The target is a DUF222 domain-containing protein from Nocardia mangyaensis, possibly a single domain of it, and the binder is a 68-residue miniprotein.

Target sequence: MLRSAPEQHAATVAGQLRLGSGFATAERPDIIERLSSLDNALAAFLSDAVELELSMKDRDRPGQATTLQCWLTGWPRLVSTSSHQALTASLVEVRDDLRRQLDDVKSRNAPQRNRQTL

Starting binder: DRRDVSGYLEYDERRERYSLRLEINGVYFEVRFGSVRDLYYFFDNFKDYFEDEEEALYYMEEFKRLLQ

This is the structural model for those sequences.
Amino acid sequence: MLRSAPEQHAATVAGQLRLGSGFATAERPDIIERLSSLDNALAAFLSDAVELELSMKDRDRPGQATTLQCWLTGWPRLVSTSSHQALTASLVEVRDDLRRQLDDVKSRNAPQRNRQTL
Amino acid sequence: DRRDVSGYLEYDERRERYSLRLEINGVYFEVRFGSVRDLYYFFDNFKDYFEDEEEALYYMEEFKRLLQ
Repeated sequence: MLRSAPEQHAATVAGQLRLGSGFATAERPDIIERLSSLDNALAAFLSDAVELELSMKDRDRPGQATTLQCWLTGWPRLVSTSSHQALTASLVEVRDDLRRQLDDVKSRNAPQRNRQTL
Repeated sequence: DRRDVSGYLEYDERRERYSLRLEINGVYFEVRFGSVRDLYYFFDNFKDYFEDEEEALYYMEEFKRLLQ
């Protein structure tokens, strides 16, 4: 059977993450693990509504910058950037910043908001 | 009272998604969506980024034309 009922999957780092410039494919498992605490913040969203991209410019050079981008369907792109030279510290920083932004998105969707004020 | 809005709409064939890039009064947005309904969702959720509700409605109507 080529078709089954649609699966309703919560978004996860492992399912949504793309590695952009600055990272090798072989690094993916370690990066997923280091970002995995984002899974809690992503759980409110379906997997087909979330895109993640991690990139780094000037890796191991003075201008090194790590950028984590997140697209939620229908929301402005969320962006977190770190200038930390240590890879682990830069990943922690962009992870925590994106978690905060995702939490803000969820609070804006609280059921009590009046969507008829226009 | 000056409104400073620029933007463009792009369709990504590979992802089967529209990407709308906006600059509204110096604030930059990038939104990905699959249908006009997703765009309404964006404006409904971000009307607070506009000066008032009349401004939000104005830009919602302008961007609806881009999708038709």

The target's site includes strand residues Arg18, Glu51, Trp71 and Leu72, a loop running Thr73, Gly74, Trp75, Pro76 and Arg77, and helical residues Asp48, Asn109 and Arg115.

Every structure and binding outcome here is computed, not measured. Each candidate makes one replacement in the incumbent, the best binder so far. The first incumbent is the starting design, which cannot be placed reliably on the target.

## Candidate 1: Arg32 to Lys

The Arg32 to Lys variant's affinity is estimated to be close to the incumbent's. This position on the binder's third strand keeps its positive charge, and neither version has a dependable pose. Arg32 stays.

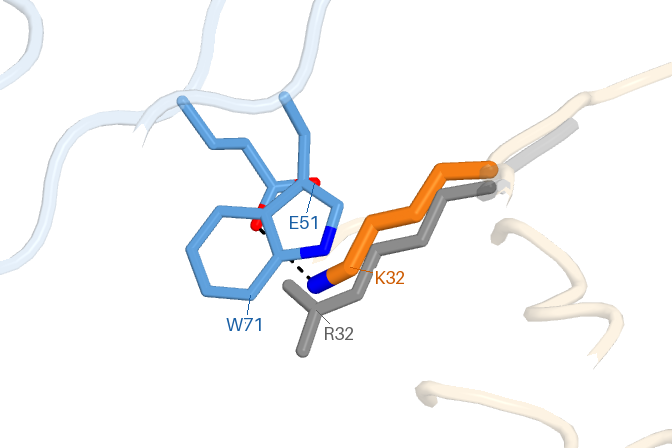
Arg32 to Lys near target Glu51 and Trp71, with the old side chain gray, the new one orange and target residues blue. Dashes in these pictures mark polar contacts in a single prediction; only those that persist from model to model count as bonds in the text.

## Candidate 2: Arg32 to Phe

When Arg32 to Phe is applied, predicted binding weakens. Placement remains uncertain, but since lysine is tolerated, losing the charge may be the cost. Arg32 is retained.

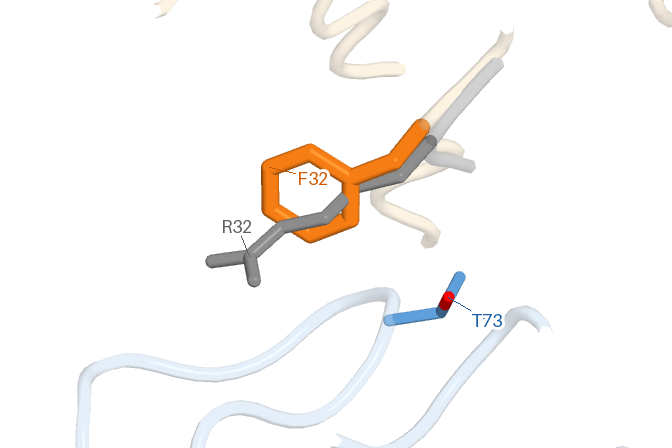
Arg32 to Phe near target Thr73, with the old binder overlaid on the new pose.

## Candidate 3: Glu30 to Lys

The Glu30 to Lys variant is predicted to bind worse. It turns a negative charge on the third strand positive, though no trustworthy contacts show why that matters. Glu30 stays.

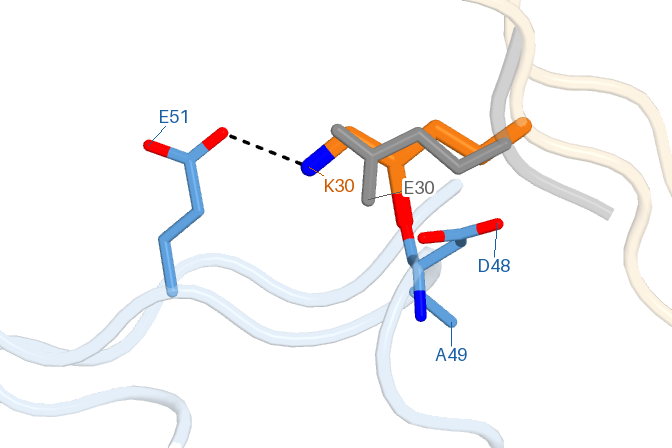
Glu30 to Lys near target Asp48, Ala49 and Glu51, with the old binder overlaid on the new pose.

## Candidate 4: Arg32 to Glu

With Arg32 to Glu, computed affinity falls. The pose is still unresolved, but the result again suggests that position 32 prefers a positive side chain. The replacement is dropped.

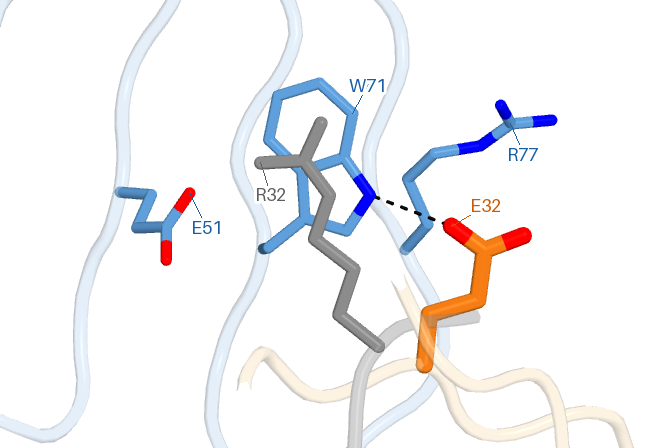
Arg32 to Glu near target Glu51, Trp71 and Arg77.

## Candidate 5: Glu53 to His

Estimated affinity for the Glu53 to His variant is about level with the incumbent's. Trading an acid on the binder's second helix for an imidazole ring leaves the placement as uncertain as before. Glu53 stays.

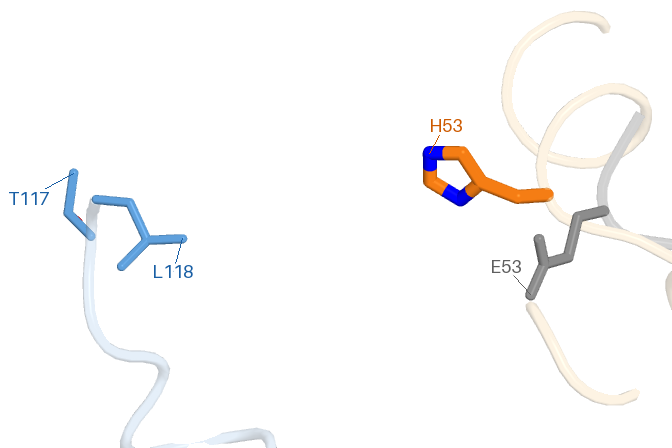
Glu53 to His near target Thr117 and Leu118.

## Candidate 6: Val31 to Leu

Applying Val31 to Leu is expected to weaken binding. Valine's β-branched shape generally suits a strand better than leucine's, which may matter on this third strand, but there is no firm pose to check against. Val31 stays.

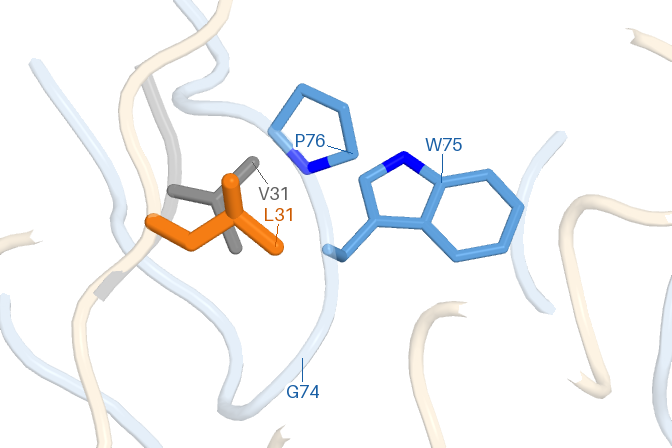
Val31 to Leu near target Gly74, Trp75 and Pro76.

## Candidate 7: Ala56 to Ser

The Ala56 to Ser variant binds about equally well, by prediction. The added hydroxyl on the second helix does not settle the binder onto the target, and it is not carried forward.

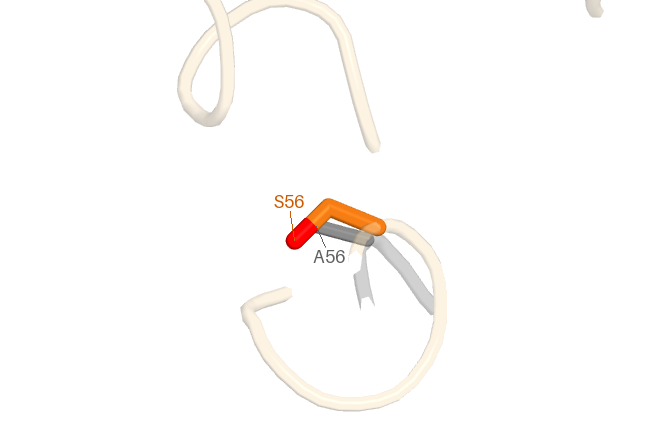
Ala56 to Ser, with the old binder overlaid on the new pose and no target residue near enough to draw.

## Candidate 8: Glu53 to Gly

With Glu53 to Gly, modelled affinity stays roughly where it was, and the pose remains undetermined. Since both histidine and glycine are tolerated, this helical side chain seems to contribute little. The incumbent is unchanged.

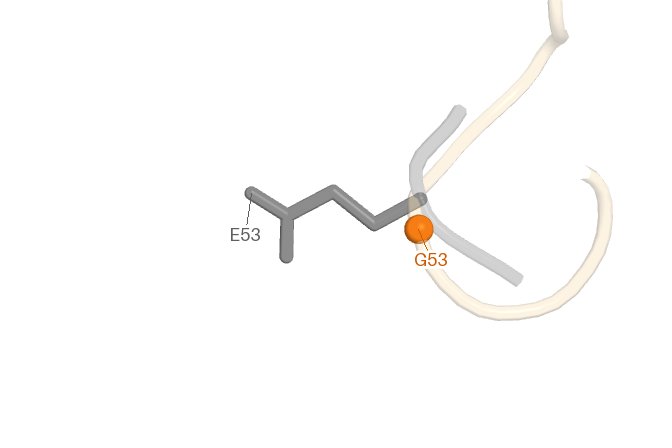
Glu53 to Gly, with the old binder overlaid on the new pose and no target residue within drawing range.

## Candidate 9: Asp38 to Asn

The Asp38 to Asn variant's affinity is estimated to be lower than the incumbent's. This position on the binder's first helix keeps its size but loses its charge. The carboxylate may be useful, though no reliable contacts identify a partner. Asp38 stays.

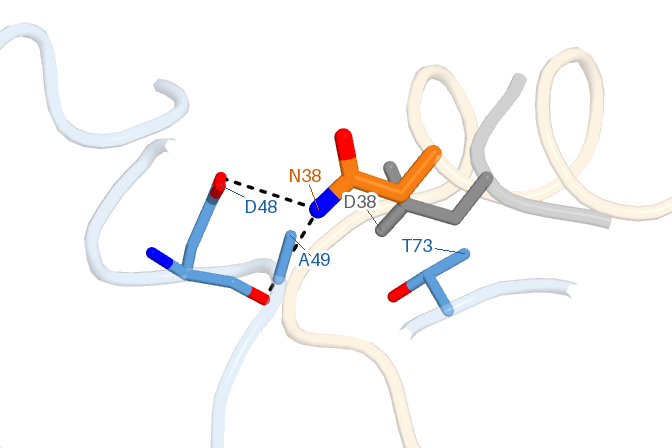
Asp38 to Asn near target Asp48, Ala49 and Thr73, with the old binder overlaid on the new pose.

## Candidate 10: Arg17 to Asn

When Arg17 to Asn is applied, the modelled interaction weakens. The binder's second strand loses both reach and a positive charge. Either could matter, and the pose is too uncertain to say which. Arg17 stays.

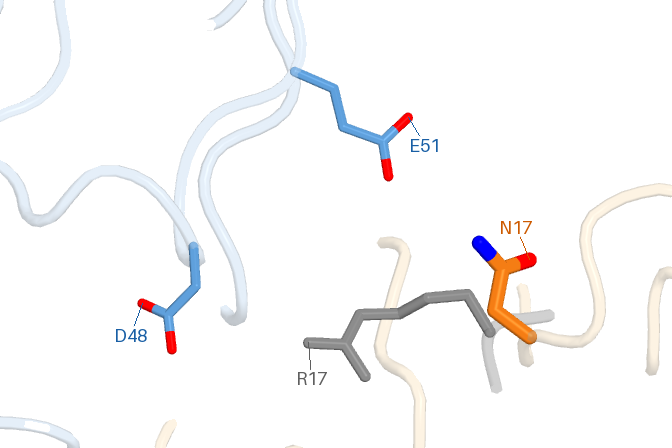
Arg17 to Asn near target Asp48 and Glu51.

## Candidate 11: Arg17 to His

The Arg17 to His variant is expected to bind worse, again without a settled pose. Histidine is shorter than arginine and mostly neutral, so this and the asparagine result suggest a need for a long, positive side chain. The incumbent stands.

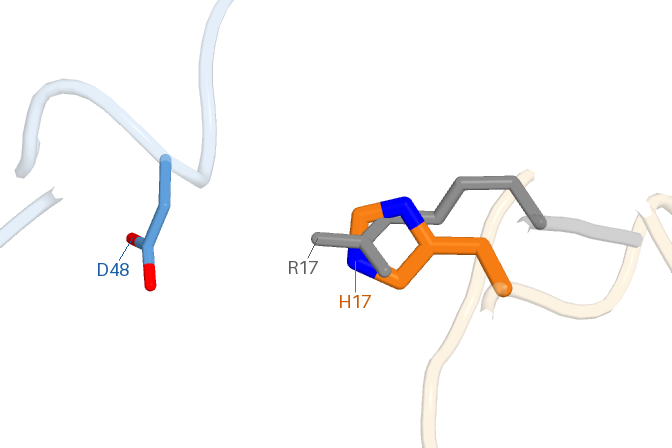
Arg17 to His near target Asp48.

## Candidate 12: Leu67 to Met

With Leu67 to Met, predicted affinity rises, and the binder now takes a defined pose. Met67, near the end of the second helix, makes no consistent contact with the target, so contacts do not explain the gain. The more flexible side chain may act through the binder's own packing. This candidate becomes the incumbent.

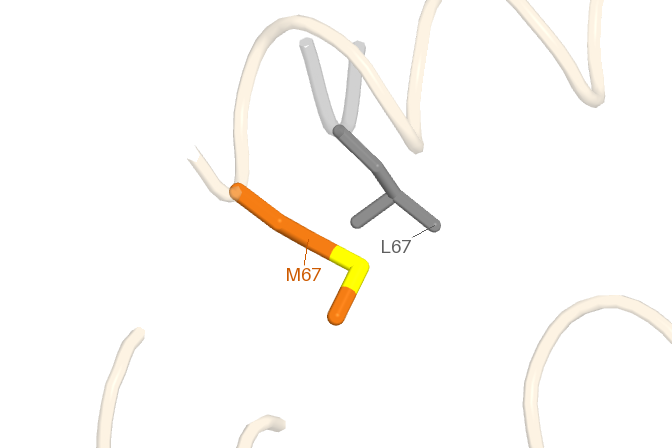
Leu67 to Met, with no target residue close enough to draw.

## Candidate 13: Arg32 to Tyr

The Arg32 to Tyr variant's affinity is estimated to be far below the incumbent's. In the incumbent, Arg32 forms a salt bridge with target Glu51, lies against target Trp71 and shares a backbone hydrogen bond with target Gly74. With tyrosine, the binder no longer has a reliable pose.

The salt bridge offers a likely reading of the whole series: lysine could preserve it, while phenylalanine, tyrosine and glutamate cannot. Arg32 stays.

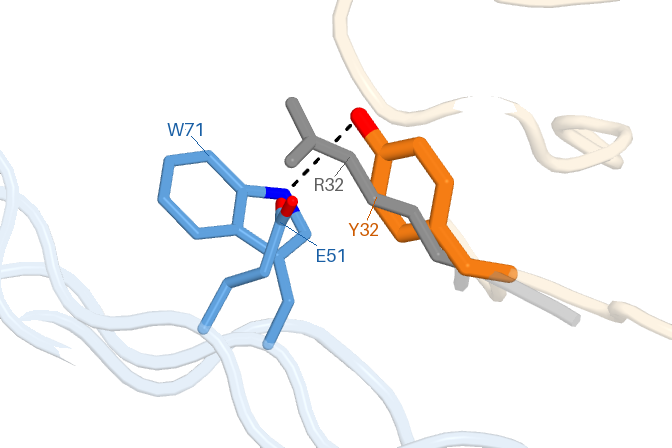
Arg32 to Tyr near target Glu51 and Trp71.

## Candidate 14: Gly34 to Tyr

When Gly34 to Tyr is applied, predicted binding strengthens greatly. Glycine, in the binder loop after the third strand, has no lasting contact with the target, whereas the tyrosine ring rests against target Thr73. Binder Arg17 also trades a hydrogen bond to the backbone of target Asp48 for a salt bridge with target Glu51. The new packing and charge pair plausibly both contribute. This candidate is the new incumbent.

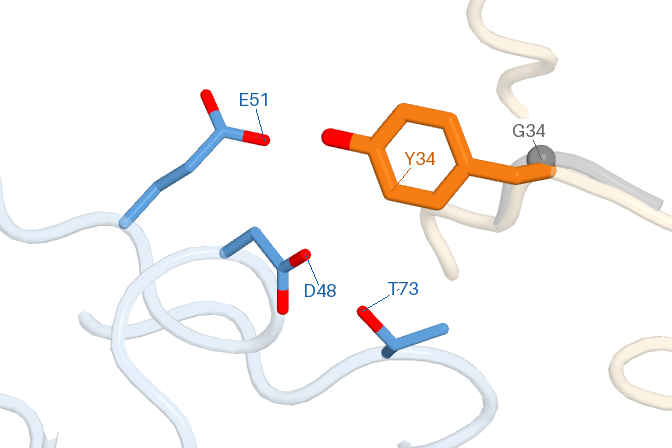
Gly34 to Tyr near target Asp48, Glu51 and Thr73.

## Candidate 15: Tyr34 to Trp

The Tyr34 to Trp variant binds worse in the prediction. Tryptophan keeps the packing on target Thr73 and adds packing on target Asp48, so a larger contact area is not enough. Its bulkier ring, which lacks a hydroxyl, may suit this polar patch less well. Tyr34 stays.

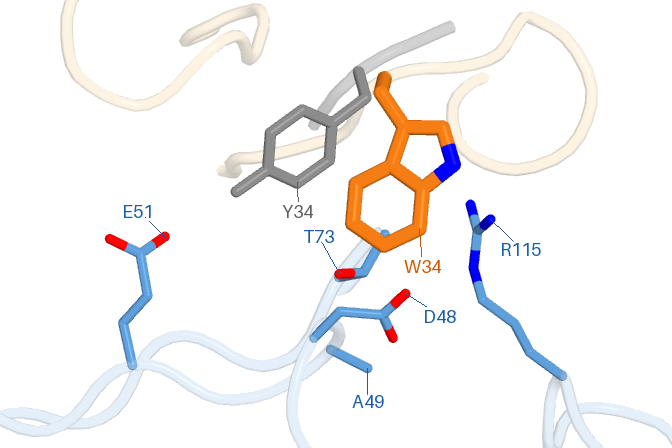
Tyr34 to Trp near target Asp48, Glu51, Thr73 and Arg115.

## Candidate 16: Tyr41 to Glu

With Tyr41 to Glu, computed affinity falls sharply. Tyr41, on the first helix, packs against target Gly74 and Trp75, while glutamate only grazes target Arg113. Binder Asn45 also loses its packing on target Trp75, and new contact between binder Glu30 and target Trp71 does not compensate. The target loop appears to need a broad ring over it, which a short, charged side chain cannot supply. Tyr41 stays.

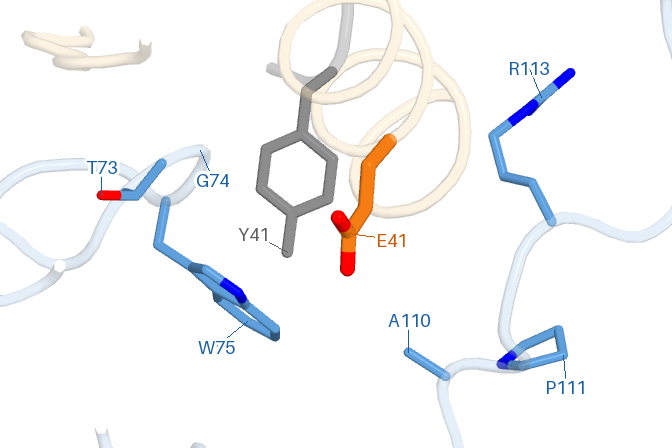
Tyr41 to Glu near target Gly74, Trp75 and Arg113.

## Candidate 17: Arg17 to Lys

The Arg17 to Lys variant's affinity is estimated to be higher than the incumbent's. Lysine keeps the salt bridge with target Glu51, and binder Tyr34 gains a hydrogen bond to the backbone of target Asp48. Unlike asparagine or histidine, lysine preserves reach and charge, and its smaller tip may leave the tyrosine room to form that bond. The replacement is carried forward.

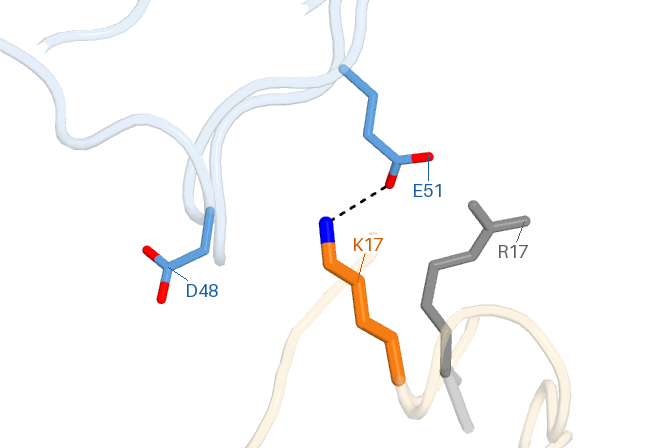
Arg17 to Lys near target Asp48 and Glu51.

## The resulting design

The best design combines Leu67 to Met, Gly34 to Tyr and Arg17 to Lys. It is predicted to bind far better than the start, with a confidently modelled interface.

Final binder: DRRDVSGYLEYDERREKYSLRLEINGVYFEVRFYSVRDLYYFFDNFKDYFEDEEEALYYMEEFKRLMQ

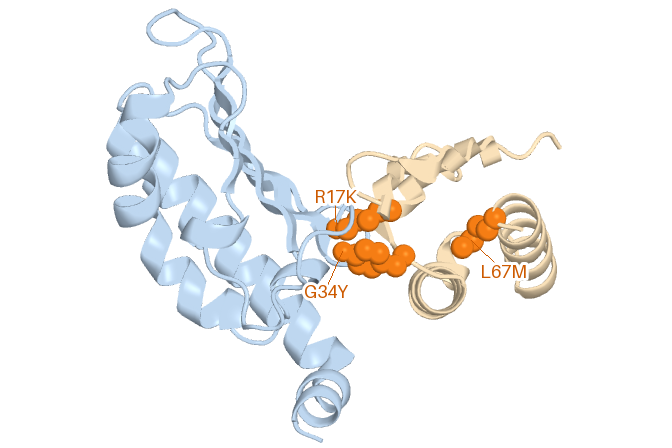
The whole final complex, with the target pale blue, the binder pale orange and side chains that differ from the start as orange spheres.

## What the target wants

The predictions favor long, positive side chains around target Glu51, which forms salt bridges with binder Arg15, Lys17 and Arg32. Lysine does best of those tried at position 17, and arginine or possibly lysine suits position 32.

The binder's third strand lies along the target, with backbone hydrogen bonds from Arg32 to target Gly74 and from Glu30 to target Arg77. Glu30 also forms a salt bridge with that arginine and a hydrogen bond with target Trp71, which may explain why an acid is preferred to lysine there.

The target loop from Thr73 to Pro76 is covered largely by aromatic and nonpolar side chains. Binder Tyr34 and Asp38 meet target Thr73, and Val31 and Tyr41 cover target Gly74 and Trp75. Binder Phe29, Phe42, Asn45 and Phe46, none of them varied, complete the packing around target Trp75 and Pro76. Tyrosine offers a ring and a hydrogen bond together, reaching the backbone of target Asp48 from position 34 and target Asn109 from position 41. Away from the interface, methionine is favored over leucine at 67.

The predictions disfavor removing the positive charge at binder positions 17 or 32, reversing the charge at 30, leucine at 31, asparagine at 38 and glutamate at 41. At 34, both glycine and tryptophan fall short of tyrosine. Two like-charge pairings remain, binder Arg15 near target Arg18 and binder Arg37 near target Arg115, and whether relieving them would help is untested.